Recognition of a peptidase inhibitor family I36 protein by a minibinder

The surface covered in this case is a set of beta strands and their adjoining loops on a peptidase inhibitor family I36 protein from the Bacillus cereus group. It presents aromatic, aliphatic and charged side chains along with exposed backbone. A 72-residue minibinder meets it mainly through a short strand and its second and third helices. All structures and binding outcomes here are computed rather than measured.

Target sequence: MFYYEGINDYNNFIMRYGVNTFHEHSNGQGSYFTMSSGDSTNYVGDVWNDRVSSVTIAPRTLIILFSDRNFYGETHRVVNYGNSSKFYTLPRDWSDRTTSIETYNLA

Starting binder: QLRREERREAFRELLQNLAEVRRLAEASGGSLDGPMSPEEKKHFEAARRLARQIGMSHRDFKRLVQEAIRAQ

Folding the sequences together gives this model.
């Protein structure tokens, strides 16, 4: 299983803008993976399918979470128009449902 | 396989759907946190379907969405 070191991900976020972190637990703890703003994945993979419970959203980023692969299914938007990262706990009906993800760079 | 005119018409319709997504997002009280409304989602999915139909790359489709969302 591949995972990122937390400190390295934080440094990338600060230096680059647009590194978003997807967390296993609703409090931002547990395992995580990252996506740069503007990236998409048509499937988060067998390890991560239906496991994302919270997100740390990069500045000036829109994230759309999908309940099915290839950007199908129900959707949930999360947006950060600000200049600093924003932590967001998914609502209960969206915890553990995410299967594909689109992110958009608003900067 | 689409003809040139059919591709041009599909692209125009794609842009119209993205304009509706922006309008609906703004009309819903300006909140972009939470589920897309059913109508907003319908237009977003229509735009994606049209992009696929004309052979637009996923990257180019995302760029158009990004531009539509930023425009005010």
């Amino acid at each position: 299983m591949f995972y990122y070191e937390g400190i390295n991900d934080y440094n990338n976020f600060i230096m680059r803008y647009g590194v978003n972190t997807f967390h296993e637990h609703s409090n931002g703890q547990g395992s995580y993976f990252t996506m740069s703003s503007g990236d998409s994945t048509n499937y988060v993979g067998d390890v991560w399918n239906d496991r994302v419970s919270s997100v740390t959203i990069a500045p000036r980023t829109l994230i759309i979470l999908f309940s099915d692969r290839n950007f199908y299914g129900e959707t949930h938007r999360v947006v950060n128009y600000g200049n600093s990262s924003k932590f967001y706990t998914l609502p209960r009906d969206w915890s553990d449902r995410t299967t594909s993800i689109e992110t958009y760079n608003l900067a | 396989q689409l003809r040139r005119e059919e591709r041009r018409e599909a692209f125009r319709e794609l842009l119209q759907n993205l304009a509706e997504v922006r309008r609906l997002a703004e009309a819903s009280g300006g909140s972009l946190d939470g589920p897309m409304s059913p109508e907003e989602k319908k237009h977003f999915e229509a735009a994606r379907r049209l992009a696929r139909q004309i052979g637009m790359s996923h990257r180019d489709f995302k760029r158009l969405v990004q531009e539509a969302i930023r425009a005010q």

Each trial adds mutations to the parent, meaning the best design so far.

The first trial makes F44Y and V65L, and the variant ranks below the parent for predicted binding. In the parent, binder F44 rests against target I64 and F66, and binder V65 against target Y104. The variant cannot be placed reliably. A hydroxyl may be costly in the nonpolar patch around position 44, but its effect cannot be separated from the leucine's.

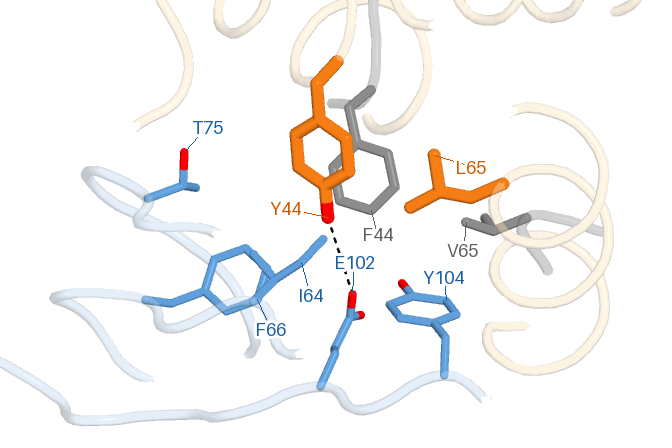
F44Y and V65L near target I64, F66 and Y104, with old side chains gray, new ones orange and target residues blue. Each close-up shows one of several predicted models, with close polar atoms joined by dashes; the text goes by what most predictions agree on, which may be fewer bonds.

With K62M and V65F, the modelled interaction gains greatly in strength. Binder K62, in the third helix, hydrogen-bonds to target S40 and the backbone of G38 and T103. Methionine exchanges these bonds for packing against target S40 and E102, and keeps the contact with Y104. Binder F65 offers that tyrosine a broader face than valine does. Together they plausibly bury more nonpolar surface and avoid stripping water from a charge. This variant becomes the parent.

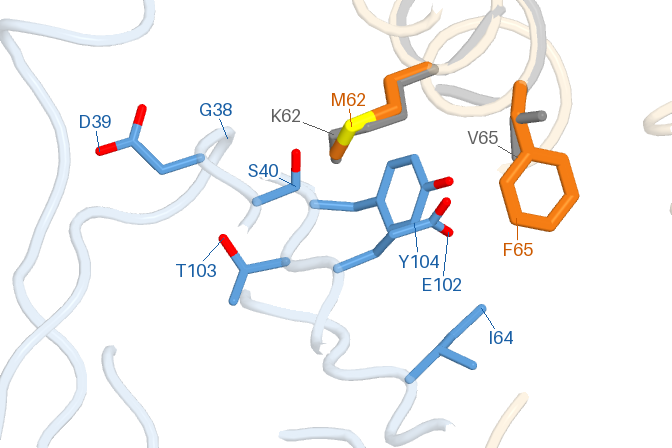
K62M and V65F near target S40, E102 and Y104, with the old binder laid onto the new pose.

The predicted effect of R52W and R63I on binding is strongly negative. Binder R52 lies against target Y72 and hydrogen-bonds to it and to the backbone of N70, whereas binder R63 has no lasting partner. No dependable complex emerges. Tryptophan may be unable to reproduce the reach and hydrogen bonding of R52.

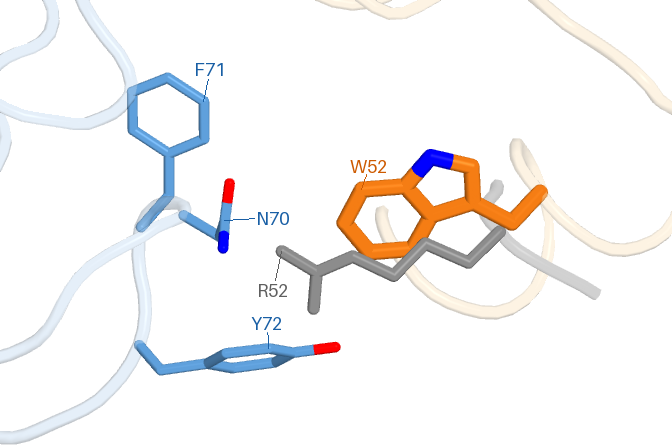
R52W beside target N70, F71 and Y72.

Compared with the parent, the variant carrying D33E, H58N and M62K ranks far lower for predicted binding. In the parent, D33 touches target V79, while H58 hydrogen-bonds to target S40 and E102 and leans on F71. The variant's placement is uncertain. Since binder M62 also covers target S40 and E102, altering both 58 and 62 may unsettle a shared patch.

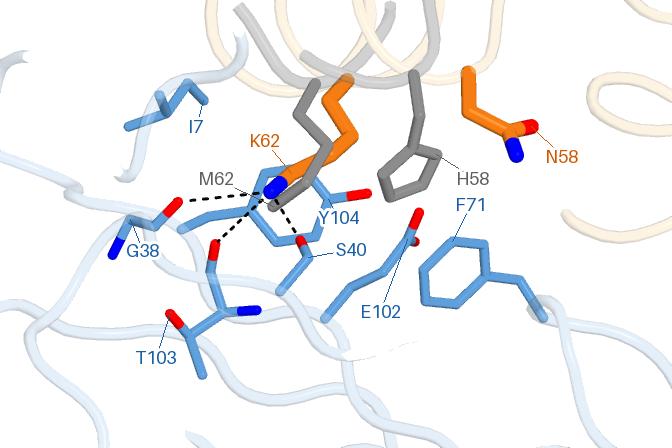
M62K and H58N near target S40, F71, E102 and Y104.

With E5R, E6K and M62R, the computed interaction loses much of its strength. Neither glutamate, both in the binder's first helix, steadily touches the target. Suspicion therefore falls on the charge that replaces the packed methionine, although no reliable arrangement is available to confirm this.

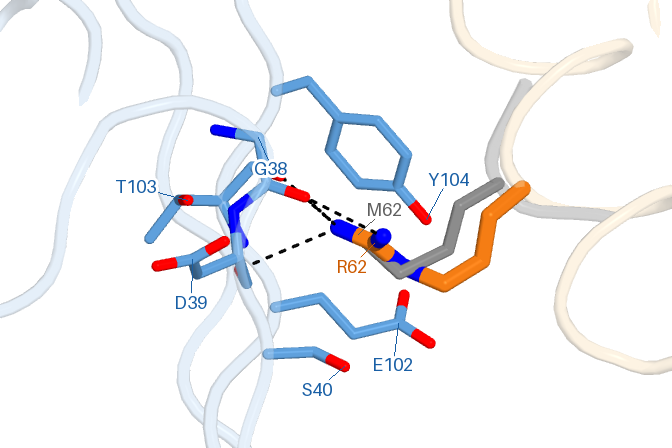
M62R beside target S40, E102 and Y104.

M62Q and R63E have a strongly negative effect on predicted binding. Binder R63 has no stable contact to lose, and the variant's own contacts are unresolved. Glutamine is about as long as methionine but polar, which suggests that length alone is insufficient over target S40, E102 and Y104. The neighboring charge reversal may also contribute.

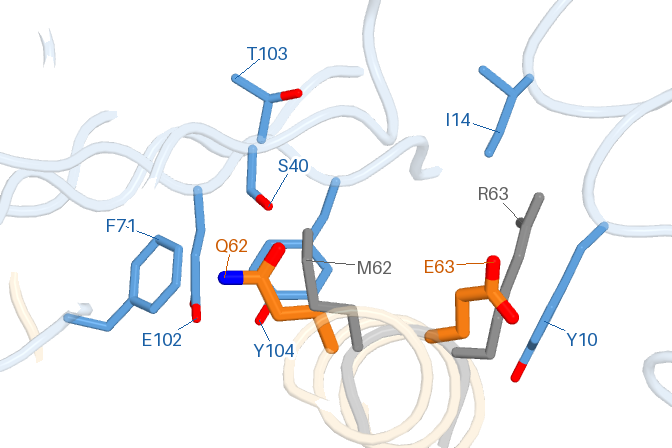
M62Q and R63E near target S40, E102 and Y104, with the variant laid onto the parent's pose.

The H58K and R59L variant ranks far below the parent for computed binding. Binder R59 makes no regular contact, while H58 fits among target S40, F71 and E102. Lysine could in principle pair with that glutamate, yet no convincing binding mode appears. A flexible amine may substitute poorly for a compact, flat ring.

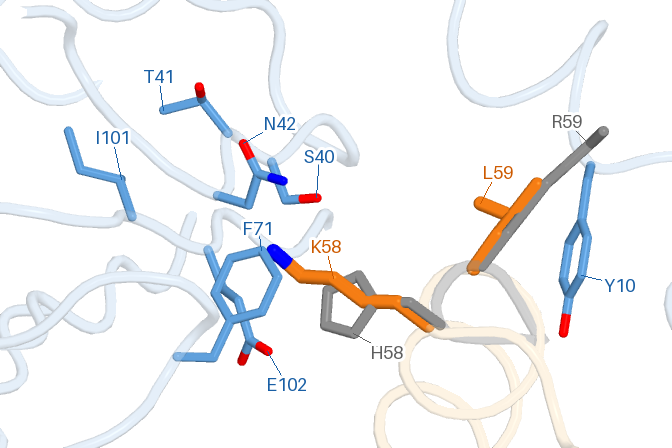
H58K and R59L near target S40, F71 and E102, with the variant laid onto the parent's pose.

With H58D and R59Q, the predicted interaction is far weaker than the parent's. The variant has no well-defined position. Aspartate would bring negative charge to where the binder's histidine hydrogen-bonds to target E102, so repulsion is a reasonable inference.

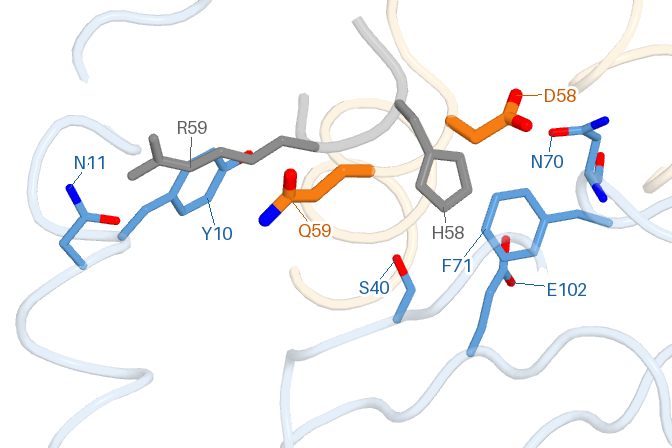
H58D and R59Q near target S40, F71 and E102, overlaid on the parent's pose.

The expected effect of R7T, F44Y and H58L on binding is strongly negative. In the parent, R7 is not steadily engaged and F44 sits against target I64. The new contacts cannot be assigned, but leucine lacks the histidine's hydrogen-bonding groups and tyrosine adds a hydroxyl beside a nonpolar residue. Either could be responsible.

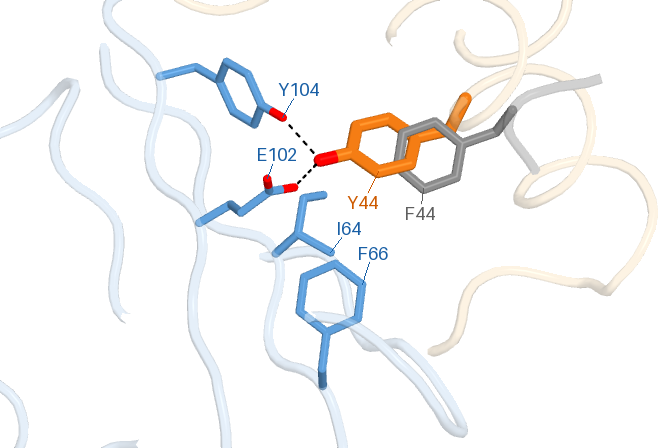
F44Y beside target I64 and F66.

Set against the parent, the R7K and Q66G variant ranks lower for predicted binding. Binder position 7 has no steady partner in either form. Binder Q66 lies along target Y104 and N105 and hydrogen-bonds to the N105 backbone, whereas glycine only grazes target Y104 and L106. The missing side chain and glycine's low helix propensity are both plausible costs.

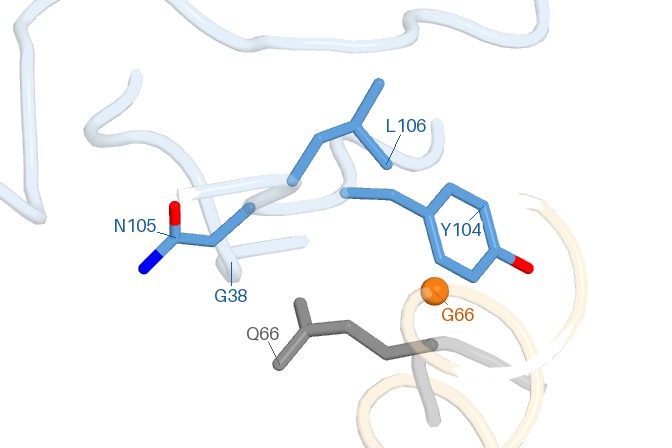
Q66G near target Y104, N105 and L106.

With G34E, E40Y and M62H, the modelled interaction weakens sharply. The binder shifts, and position 34 gives up a backbone hydrogen bond to target R77 for a faint touch on Y81. Binder E40's salt bridge to R77 also disappears, the tyrosine merely brushing target L106. Binder H62 meets target G38 and Y104 and bonds to the N105 backbone, which apparently does not offset the loosened hold on R77.

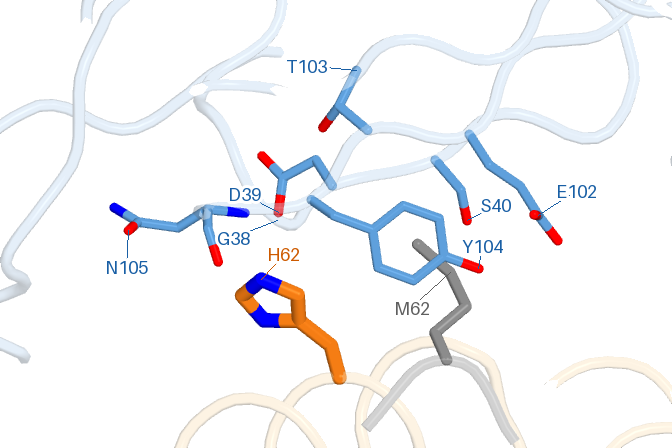
M62H near target G38, Y104 and N105.

The predicted effect of N17F, S31L and M36F on binding is positive. Binder S31 scarcely reaches target Y81, but leucine settles among target V78, N80, K86 and Y88. Binder F36 keeps the methionine's contact with target R77 and adds I64 and T75, while binder F17, previously an unengaged asparagine, just skims target L62. The binder also moves, pairing its L32 backbone with target V79 and bringing its first helix against V79 and Y81. Broader packing may explain the gain, though no single mutation can be credited. All three pass into the new parent.

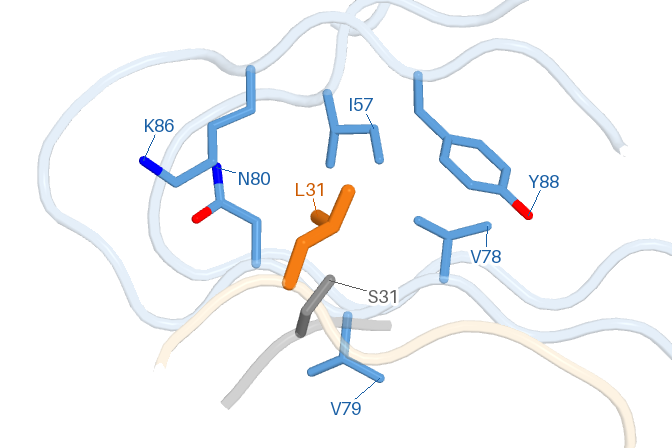
S31L near target V78, N80, K86 and Y88, with the old binder laid onto the new pose.

The D33A and F61H variant ranks above the parent for predicted binding. Binder D33 hydrogen-bonds to target Y88 and, through its backbone, to R77. Alanine instead nestles against target V78 and Y88, where a methyl group may be easier to bury than a carboxylate. Binder position 61 loses a glancing contact with target Y104, and binder R48 gains a hydrogen bond to that tyrosine. Either mutation could matter, and both are carried forward.

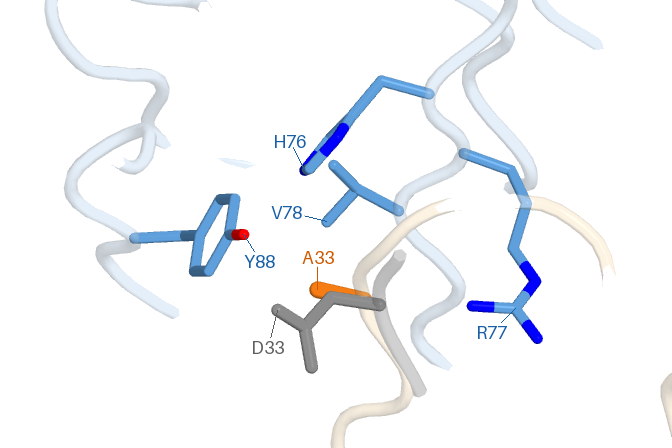
D33A beside target R77, V78 and Y88.

With F36W and I69E, the computed interaction loses strength against the parent. Binder W36 still covers target I64 and R77 and now hydrogen-bonds to T75. Binder E69 keeps the isoleucine's contact with target L106 but leaves Y104 for A107, bonding to its backbone. The added hydrogen bonds may not repay the lost nonpolar packing.

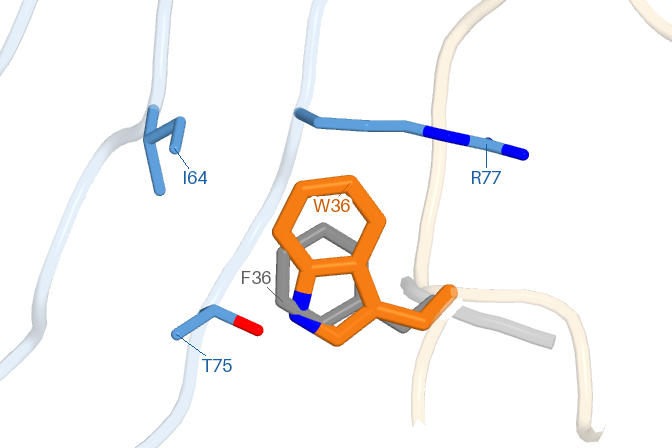
F36W beside target I64, T75 and R77.

L31S and P35S have a roughly neutral effect on predicted binding, and the parent is retained. Binder S31 loses the leucine's contacts with target V78 and K86, but stays against N80 and hydrogen-bonds to Y88. Binder position 35 remains only lightly engaged. New hydrogen bonds, including one between the backbones of binder G30 and target Y81, may balance the reduced packing.

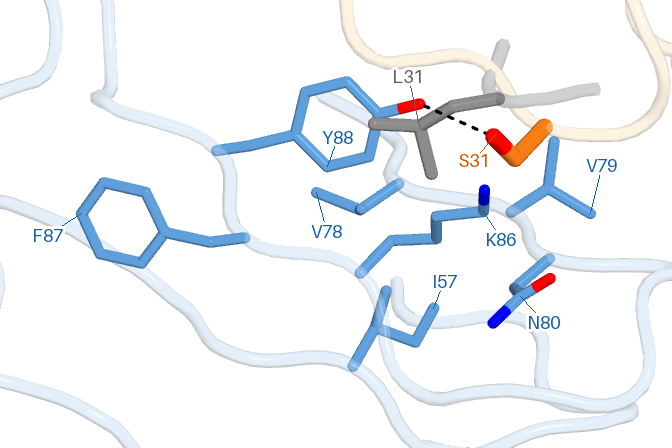
L31S near target V78, N80, K86 and Y88.

The variant with L31N, F36M and H58N ranks about level with the parent for predicted binding and is not adopted. Binder N31 retains only target K86, while M36 covers the same target residues as phenylalanine. Binder N58 keeps target F71 but lets go of S40 and E102. New bonds from binder R52 to the backbone of target N70 and F71 may compensate. Histidine at 58 is thus replaceable in this background.

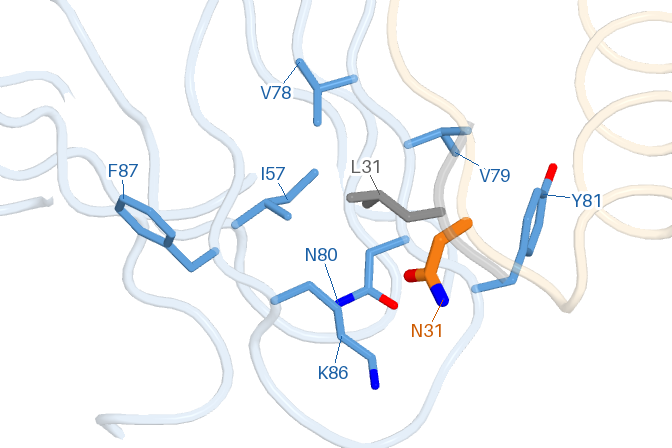
L31N near target V78, N80 and K86.

With A33E, S37L and R48P, the modelled interaction is far weaker than the parent's. Binder E33 still meets target Y88, and position 37 stays at the fringe of target R77. Proline, however, removes binder R48's salt bridge to target E102 and hydrogen bond to Y104, and may distort the second helix. It is the likeliest cause, although the charge at 33 could add to the loss.

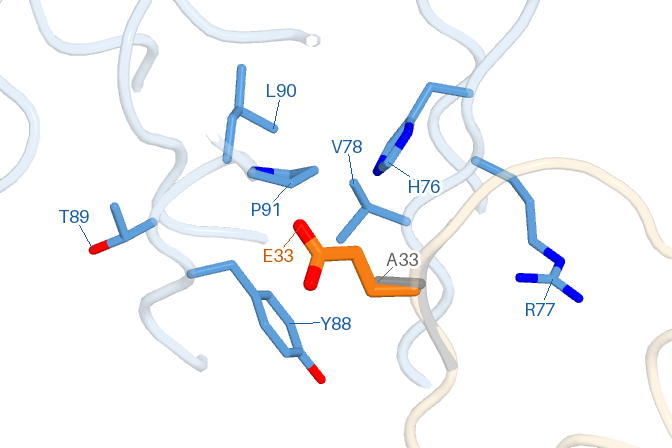
A33E beside target R77, V78 and Y88.

The best design carries N17F, S31L, D33A, M36F, F61H, K62M and V65F. It ranks far above the start for predicted binding, and its interface is modelled with confidence.

Final binder: QLRREERREAFRELLQFLAEVRRLAEASGGLLAGPFSPEEKKHFEAARRLARQIGMSHRDHMRLFQEAIRAQ

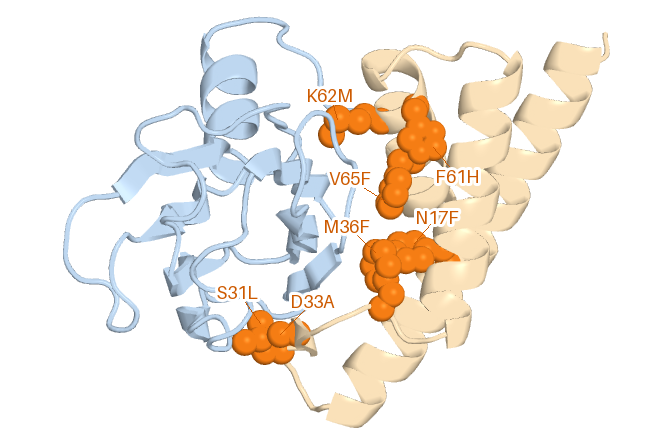
The final complex, with the target pale blue, the binder pale orange and side chains that differ from the start as orange spheres.

The predictions favor nonpolar cover around target Y104, supplied by binder M62, F65 and I69, with binder F44 over target I64 and F66. Polar contacts frame this patch: binder R48 pairs with target E102, binder H58 bonds to target S40, and binder Q66 reaches the backbone of target N105. Nearby, binder R52 lies on target Y72. Binder L32, A33 and G34 form a strand paired with target R77 to V79, supported by the salt bridge from binder E40 to R77. Binder position 31 accepts leucine, serine or asparagine, and position 36 phenylalanine or methionine.

Because the mutations come in groups, the cautions are inferences. The predictions disfavor polar or charged residues at binder position 62, tyrosine at 44, tryptophan at 36 or 52, glutamate at 69, and lysine, aspartate or leucine at 58. They also weigh against disturbing the contacts with target R77, and against replacing an engaged helical side chain with glycine or proline.